Interviewer: The target is holin from Listeria fleischmannii: MIDEQLFNQVLLGGGSLLTAYLTHKAATSKIRSSESIAFSQERTKLLDRYEGQIQTMKNIIETIQEQNNELKQDIYKLEREKKSA

The starting minibinder is: LRERIERIVSKAAANSAKAAEQVARIVEENKGLPGYEMLLPLVARSLRALRENRESQERLLSL

Here is the predicted structure of the unmutated complex.
Amino acid sequence: MIDEQLFNQVLLGGGSLLTAYLTHKAATSKIRSSESIAFSQERTKLLDRYEGQIQTMKNIIETIQEQNNELKQDIYKLEREKKSA
Amino acid sequence: LRERIERIVSKAAANSAKAAEQVARIVEENKGLPGYEMLLPLVARSLRALRENRESQERLLSL
Repeated sequence: MIDEQLFNQVLLGGGSLLTAYLTHKAATSKIRSSESIAFSQERTKLLDRYEGQIQTMKNIIETIQEQNNELKQDIYKLEREKKSA
Repeated sequence: LRERIERIVSKAAANSAKAAEQVARIVEENKGLPGYEMLLPLVARSLRALRENRESQERLLSL
């Protein structure tokens, strides 16, 4: 019975915090990229690390989307059974 | 039966909680790091998918 609260926490916390956080980061990082060369090298190392996490995120999304398709089929089937009853 | 609905929703809720936990961990591990913005479109897609999952769960519970 807590899956709704957990779902809300992820949606509100993830969506709202990410939006506010991203807005905050954009505002604070408008200080030009005066360190773009050194930052670029450090960013390249981080991008290599992120490749695995990006793939993990894509796998998560695909898994959720597959479950959503299954749920839609379950809803359709059960709605027909409810009408027949 | 309500038993079938409860099983379907319980499975979906468990999978959603696991996925949400994984997304939250990835966000937490990368929060504040340079380049974090590369993950945000994927996080947004995952949250949208989780929202659709929850909506389907609620629809099932209301049957």

Designer: All structures and binding changes here are computed predictions, not measurements.

Interviewer: The first step changes the binder from L to E at position 42, N to D at 53 and S to T at 56. The old residues touch the target's I54, M57 and I61, its N68, and its L71, respectively. Does the binder hold on any differently?

Designer: Yes, it is predicted to hold on far better, and this becomes the parent for further substitutions. Binder E42 adds target K58, D53 meets target I64 and hydrogen-bonds to Q67, and T56 hydrogen-bonds to target N68 while touching L71 and K72. An acid near lysine and threonine's extra methyl could both help, but their effects aren't separated.

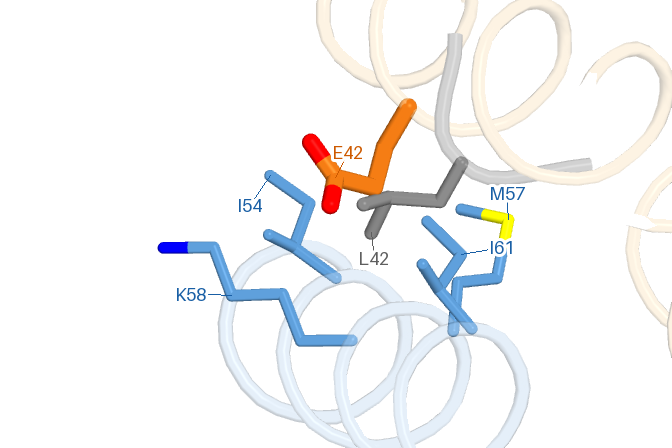
L to E at position 42, old side chain gray and new orange, with target I54, M57, K58 and I61 in blue. Dashes in these pictures mark polar contacts in a single prediction; only those that persist from model to model count as bonds in the text.

Interviewer: Should I prioritize L to R at position 47, where leucine grazes target L18?

Designer: Yes, predicted binding rises, so it carries forward. The arginine finds no steady partner, and the binder loses contacts with target E4, Y21 and L22. The contacts don't explain the gain.

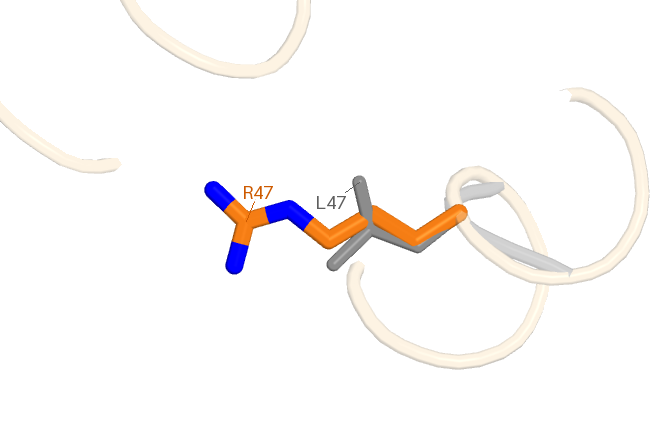
L to R at position 47, with no target residue close enough to draw.

Interviewer: Classify L to M at position 1 with S to T at 46. The leucine brushes target L78, and the serine rests on target I61.

Designer: Affinity-enhancing in the prediction, and both join the parent. Binder M1 settles against target L78, while T46 reaches target I60 as well as I61. Either may help by covering more hydrophobic surface.

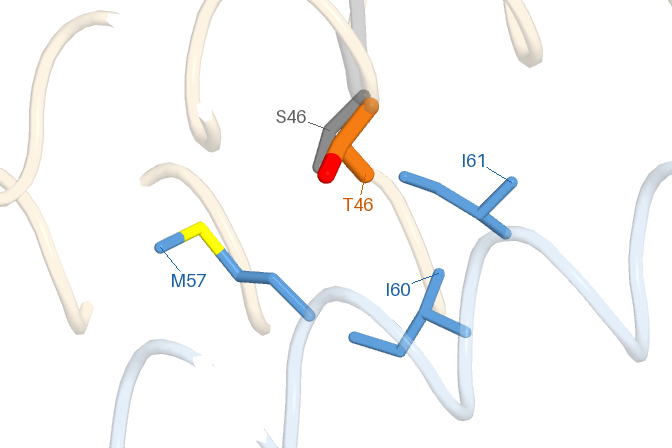
S to T at position 46, with target M57, I60 and I61.

Interviewer: What's the verdict on S to A at position 16, Y to F at 36 and R to K at 45? The serine hydrogen-bonds to target Q67; the others skim target Y50 and I61.

Designer: Neutral. Predicted binding is about unchanged, and the parent stays. Alanine gives up the hydrogen bond, suggesting it is dispensable, and the other replacements remain peripheral.

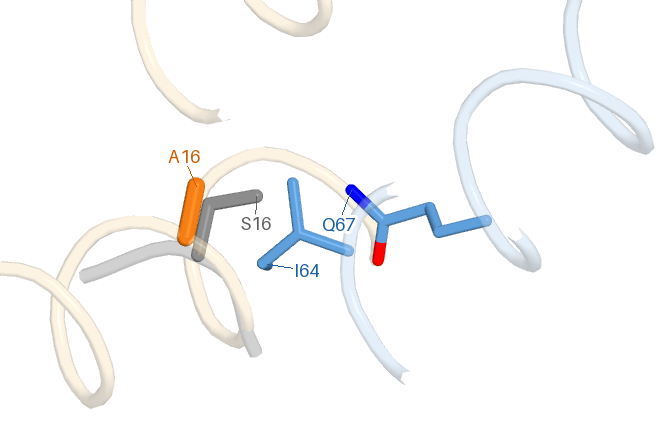
S to A at position 16, with target I64 and Q67.

Interviewer: Take N to S at position 15 and T to E at 56. Asparagine hydrogen-bonds to target Q67; threonine bonds to target N68 and touches L71 and K72. Does the hold change?

Designer: Yes, the modelled hold is far weaker, so both are dropped. Binder S15 keeps its bond, but E56 retains only target K72. I suspect the long, charged glutamate fits poorly where threonine combined packing with hydrogen bonding, though it isn't tested alone.

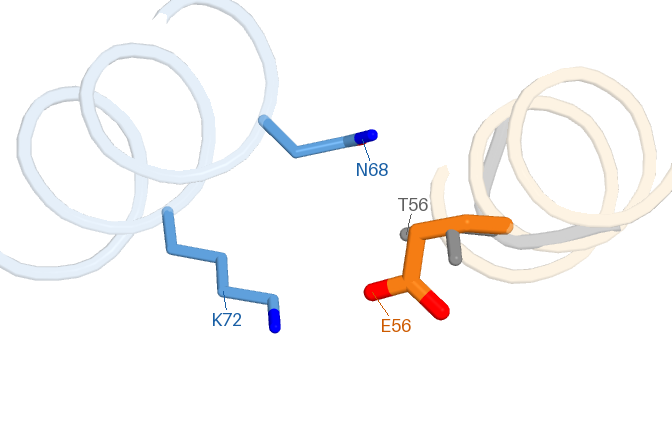
T to E at position 56, with target N68 and K72.

Interviewer: Would you prioritize R to F at position 45, A to R at 49 and L to F at 63? The arginine grazes target I61, the alanine sits against it, and the leucine contacts target L78 and E79.

Designer: No, expected binding falls sharply. Binder F45 gains packing against target I61, but R49 hardly reaches it, and F63 loses target L78. The larger residues at 49 and 63 may disturb a close fit.

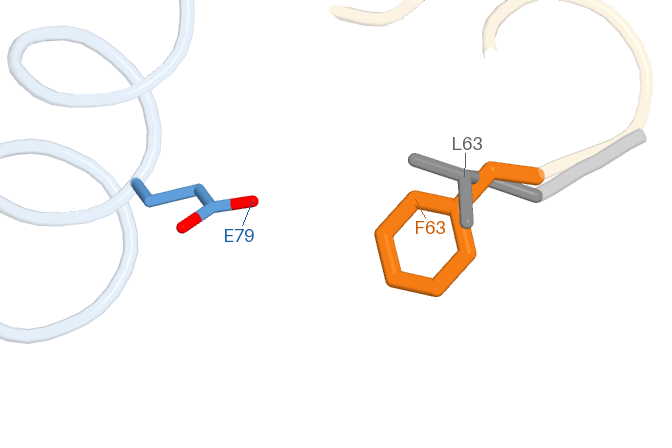
L to F at position 63, with target E79.

Interviewer: How would you classify I to V at position 26 with E to D at 42? Isoleucine touches target Q53 and M57; glutamate touches target I54, M57 and K58.

Designer: Neutral for predicted affinity. Valine keeps the same partners, and aspartate lets go of target K58. Both positions apparently tolerate a shorter side chain.

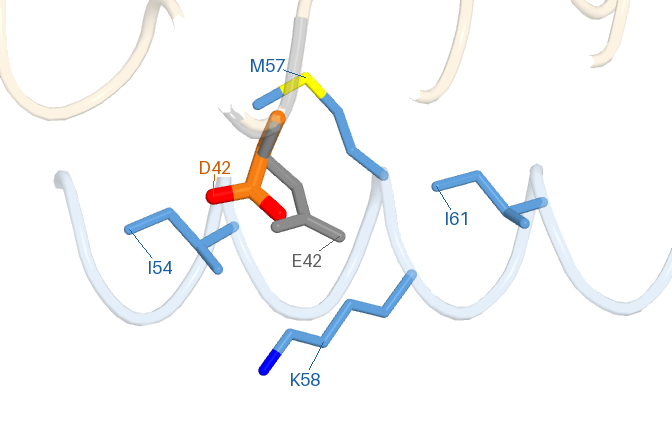
E to D at position 42, with target I54, M57, K58 and I61.

Interviewer: Your verdict on L to E at position 33 and T to V at 46? The loop leucine skims target L46, R49 and Y50; threonine lies against target I60 and I61.

Designer: Neutral, with similar computed binding. Glutamate stays at the fringe, and valine contacts target M57 and I61. Threonine's hydroxyl seems unnecessary here.

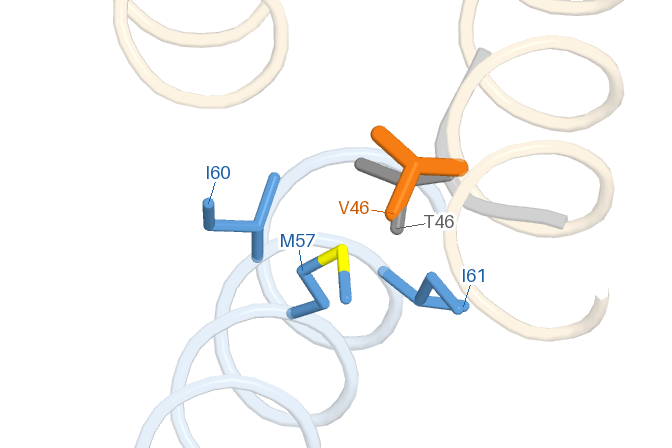
T to V at position 46, with target M57, I60 and I61.

Interviewer: With R to Q at position 45, where arginine only brushes target I61, does the binder hold differently?

Designer: Not really; the prediction matches the parent's. Glutamine makes the same glancing contact, so the positive charge probably contributes little.

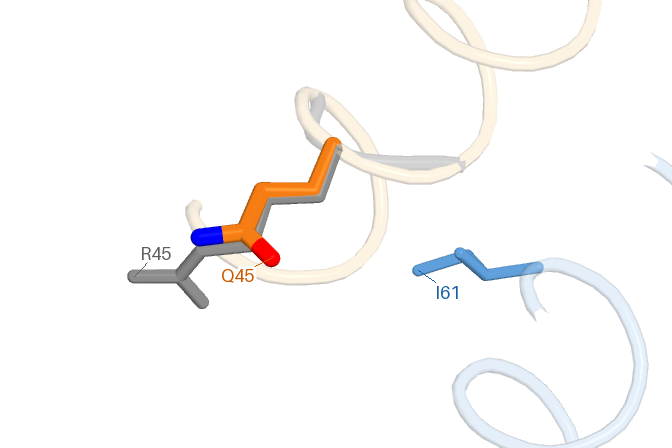
R to Q at position 45, with target I61.

Interviewer: Does T to A at position 46 deserve priority? Threonine contacts target I60 and I61.

Designer: Not particularly; predicted binding is much the same. Alanine keeps target I61, while binder V23 picks up target I60, perhaps compensating for the smaller side chain.

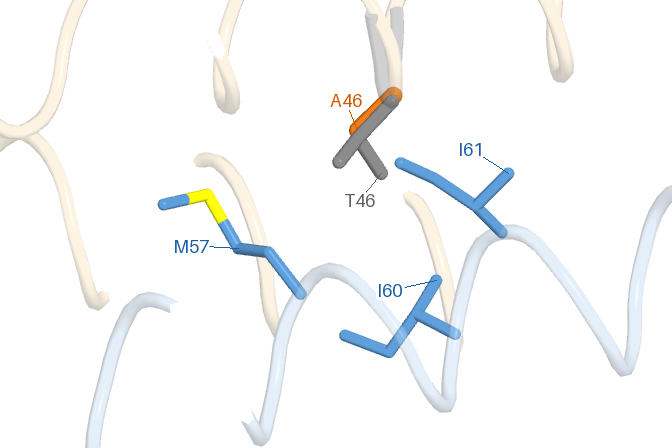
T to A at position 46, with target M57, I60 and I61.

Interviewer: Classify Y to F at position 36, L to F at 39 and D to N at 53. On the target, tyrosine grazes Y50, leucine covers Y50, I54 and M57, and aspartate meets I64, Q67 and N68.

Designer: Affinity-reducing, as modelled. Binder F36 reaches target L18, F39 adds target Q53, and N53 bonds to the backbone of target I64 but leaves N68. Binder V43 loses target M57, and T46 loses target I60. A bulky ring at 39 may unsettle neighbouring packing, but that is an inference from a combined change.

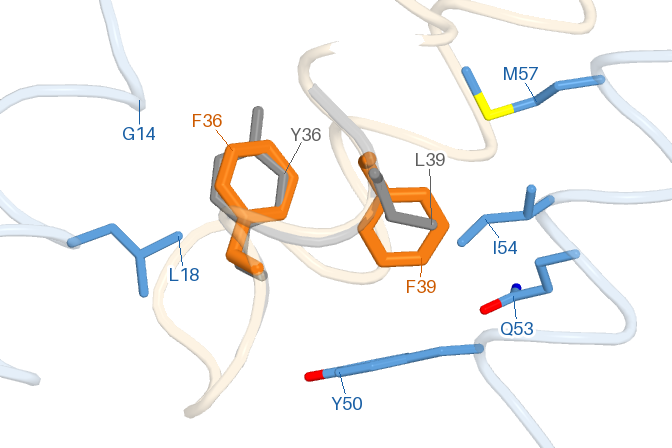
L to F at position 39 and Y to F at 36, with target L18, Y50, Q53, I54 and M57.

Interviewer: What about N to Y at position 30, L to F at 39 and L to Q at 63? Asparagine hydrogen-bonds to target R49 and touches Y50. The leucines cover the target's Y50, I54 and M57 patch and its L78 and E79.

Designer: Unfavourable, with far weaker predicted binding. Tyrosine replaces the hydrogen bond with packing, phenylalanine again adds target Q53, and glutamine trades target E79 for bonds to K82. Added contacts needn't mean a better fit: the new rings may crowd each other near target Y50.

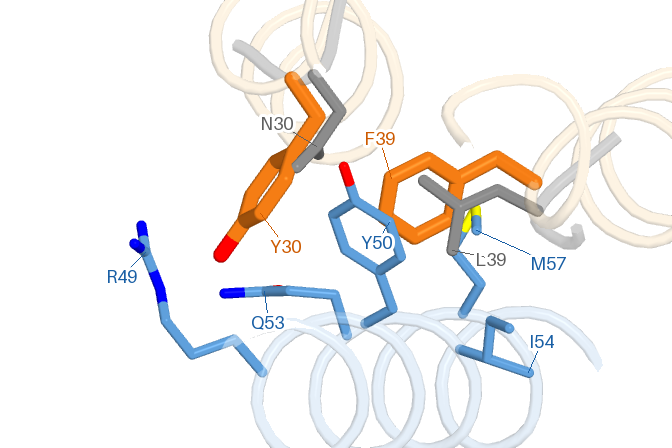
L to F at position 39 and N to Y at 30, with target R49, Y50, Q53, I54 and M57.

Interviewer: Suppose we swap R to K at position 4, I to S at 8 and A to P at 12. Arginine forms a salt bridge with target E81, isoleucine skims target L71 and D74, and alanine contacts target Q67 and L71. Any difference in hold?

Designer: Not really, in the prediction. The salt bridge goes, serine remains marginal, and proline keeps alanine's contacts. This end of the first helix seems forgiving, although proline generally strains helices.

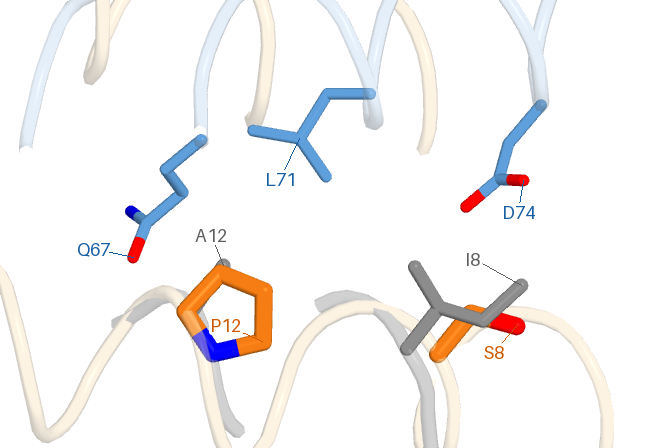
A to P at position 12 and I to S at 8, with target Q67, L71 and D74.

Interviewer: Should I favor A to L at position 19, where alanine rests on target I64?

Designer: There's no particular reason; expected binding holds level. Leucine adds target I60 and T63, so there appears to be room, but little reward for filling it.

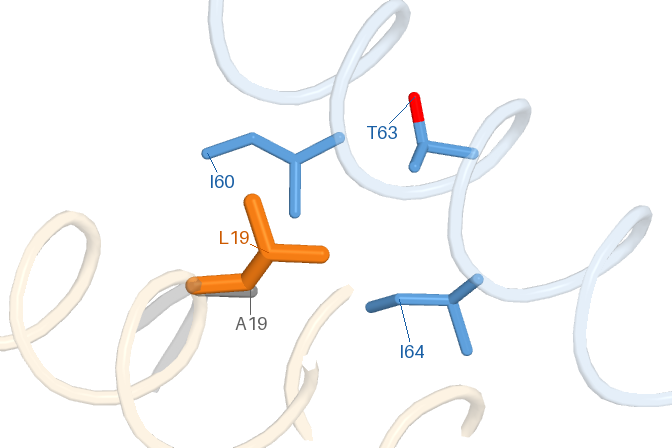
A to L at position 19, with target I60, T63 and I64.

Interviewer: Which class fits E to Q at position 42? Glutamate lies along target I54, M57 and K58.

Designer: Neutral for computed affinity. Glutamine keeps those contacts without the charge, which argues against attraction to target K58 being important.

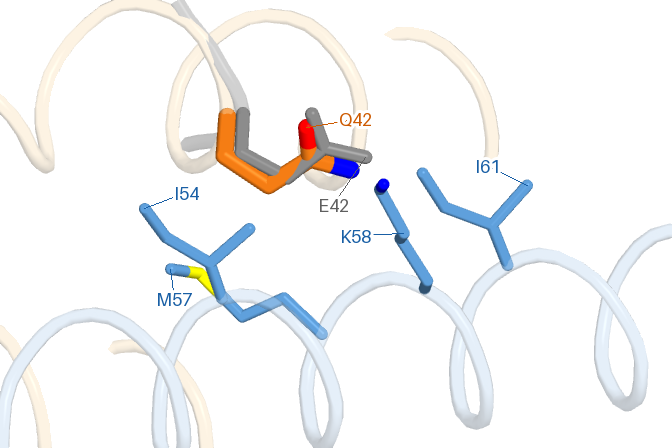
E to Q at position 42, with target I54, M57, K58 and I61.

Interviewer: And the verdict on reverting D to N at position 53? Aspartate touches target I64 and N68 and hydrogen-bonds to Q67.

Designer: Neutral; predicted binding hardly moves. Asparagine keeps target I64 and bonds to Q67 and N68. Either polar residue seems to serve, pointing to position 42 or 56 for the first step's gain.

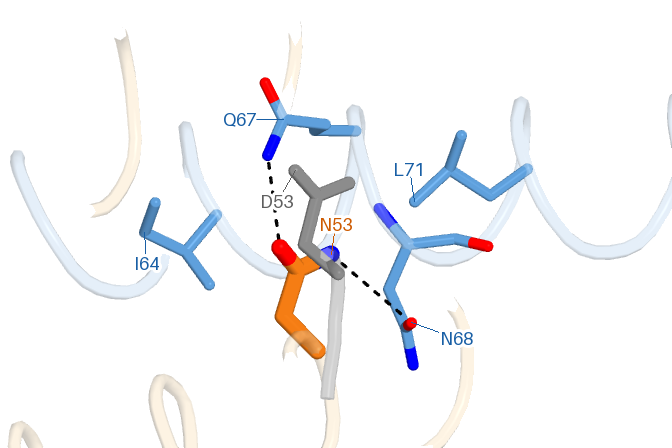
D to N at position 53, with target I64, Q67, N68 and L71.

Interviewer: Does the grip change with A to G at position 19 and V to K at 23? Alanine contacts target I64, and valine just reaches target I60.

Designer: Not appreciably, as modelled. Both replacements only graze target I60, so alanine's packing seems expendable.

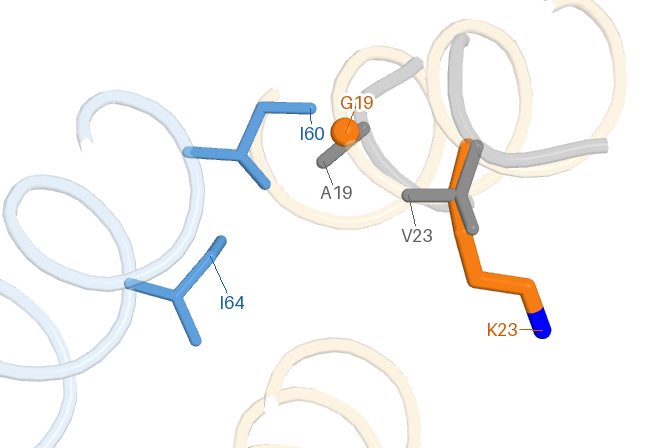
A to G at position 19 and V to K at 23, with target I60 and I64.

Interviewer: Should I prioritize L to R at position 39, A to Q at 49 and E to R at 52? On the target, leucine covers Y50, I54 and M57, alanine meets I61, and glutamate brushes N68.

Designer: No, predicted binding drops steeply. Binder R39 loses target M57, Q49 shifts to target I64 and Q65, and R52 stays peripheral. Binder N30 also loses target R49 and Y50. Charge in a hydrophobic patch is a plausible cause, as is bulk at 49.

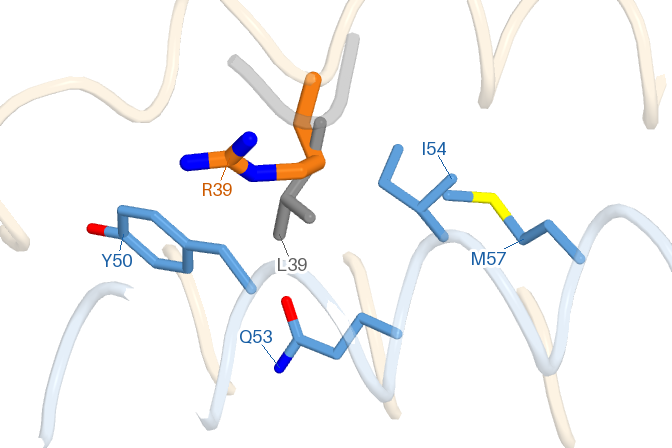
L to R at position 39, with target Y50, Q53, I54 and M57.

Interviewer: Classify A to F at position 19 with E to N at 42. Alanine touches target I64; glutamate spans target I54, M57 and K58.

Designer: Neutral, by prediction. Phenylalanine spreads over target I60, T63 and I64, while asparagine retains only target M57. Both sites may be permissive, or the effects may cancel.

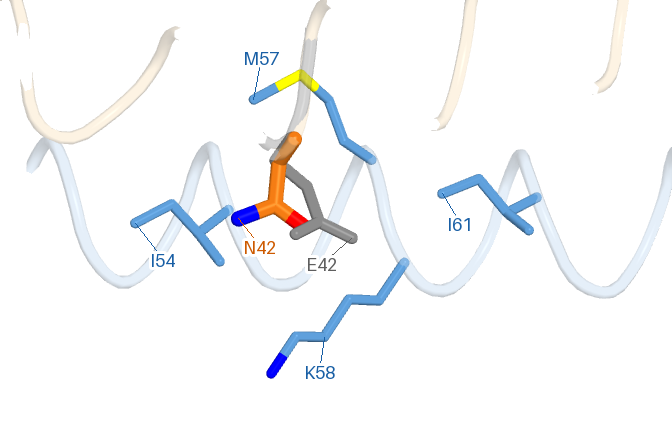
E to N at position 42, with target I54, M57, K58 and I61.

Interviewer: Which design comes out best overall?

Designer: The parent from the third step, predicted to bind far better than the start, with a confidently modelled interface. It carries L to M at position 1, L to E at 42, S to T at 46, L to R at 47, N to D at 53 and S to T at 56.

Its sequence is: MRERIERIVSKAAANSAKAAEQVARIVEENKGLPGYEMLLPEVARTRRALREDRETQERLLSL

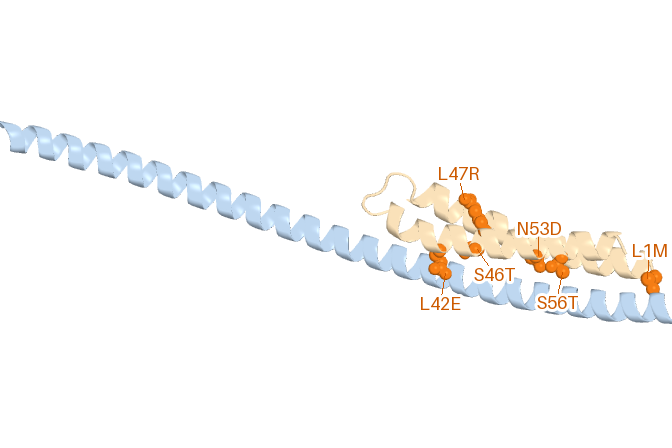
The final complex, target pale blue and binder pale orange, with substituted side chains as orange spheres.

Interviewer: What does this target want from a binder?

Designer: The predictions favor two helices lying along the target's helical stretch from L46 to E81. Nonpolar binder residues cover its hydrophobic stripe: L39 on target Y50, I54 and M57, a small A49 on target I61, L50 on target I64, L60 on target I75, and M1 and L63 on target L78. Compact polar residues meet its hydrogen-bonding groups: binder N30 at target R49, D or N at 53 beside target Q67, and T56 at target N68.

They also favor arginine over leucine at binder position 47, the only gain traced to a single substitution. Positions 19, 42 and 46 accept several side chains, and 45 needs no charge. The predictions argue against an aromatic or charged residue at 39, long side chains at 49, glutamate at 56, tyrosine at 30, and phenylalanine or glutamine at 63, though each of those warnings comes from substitutions made in combination.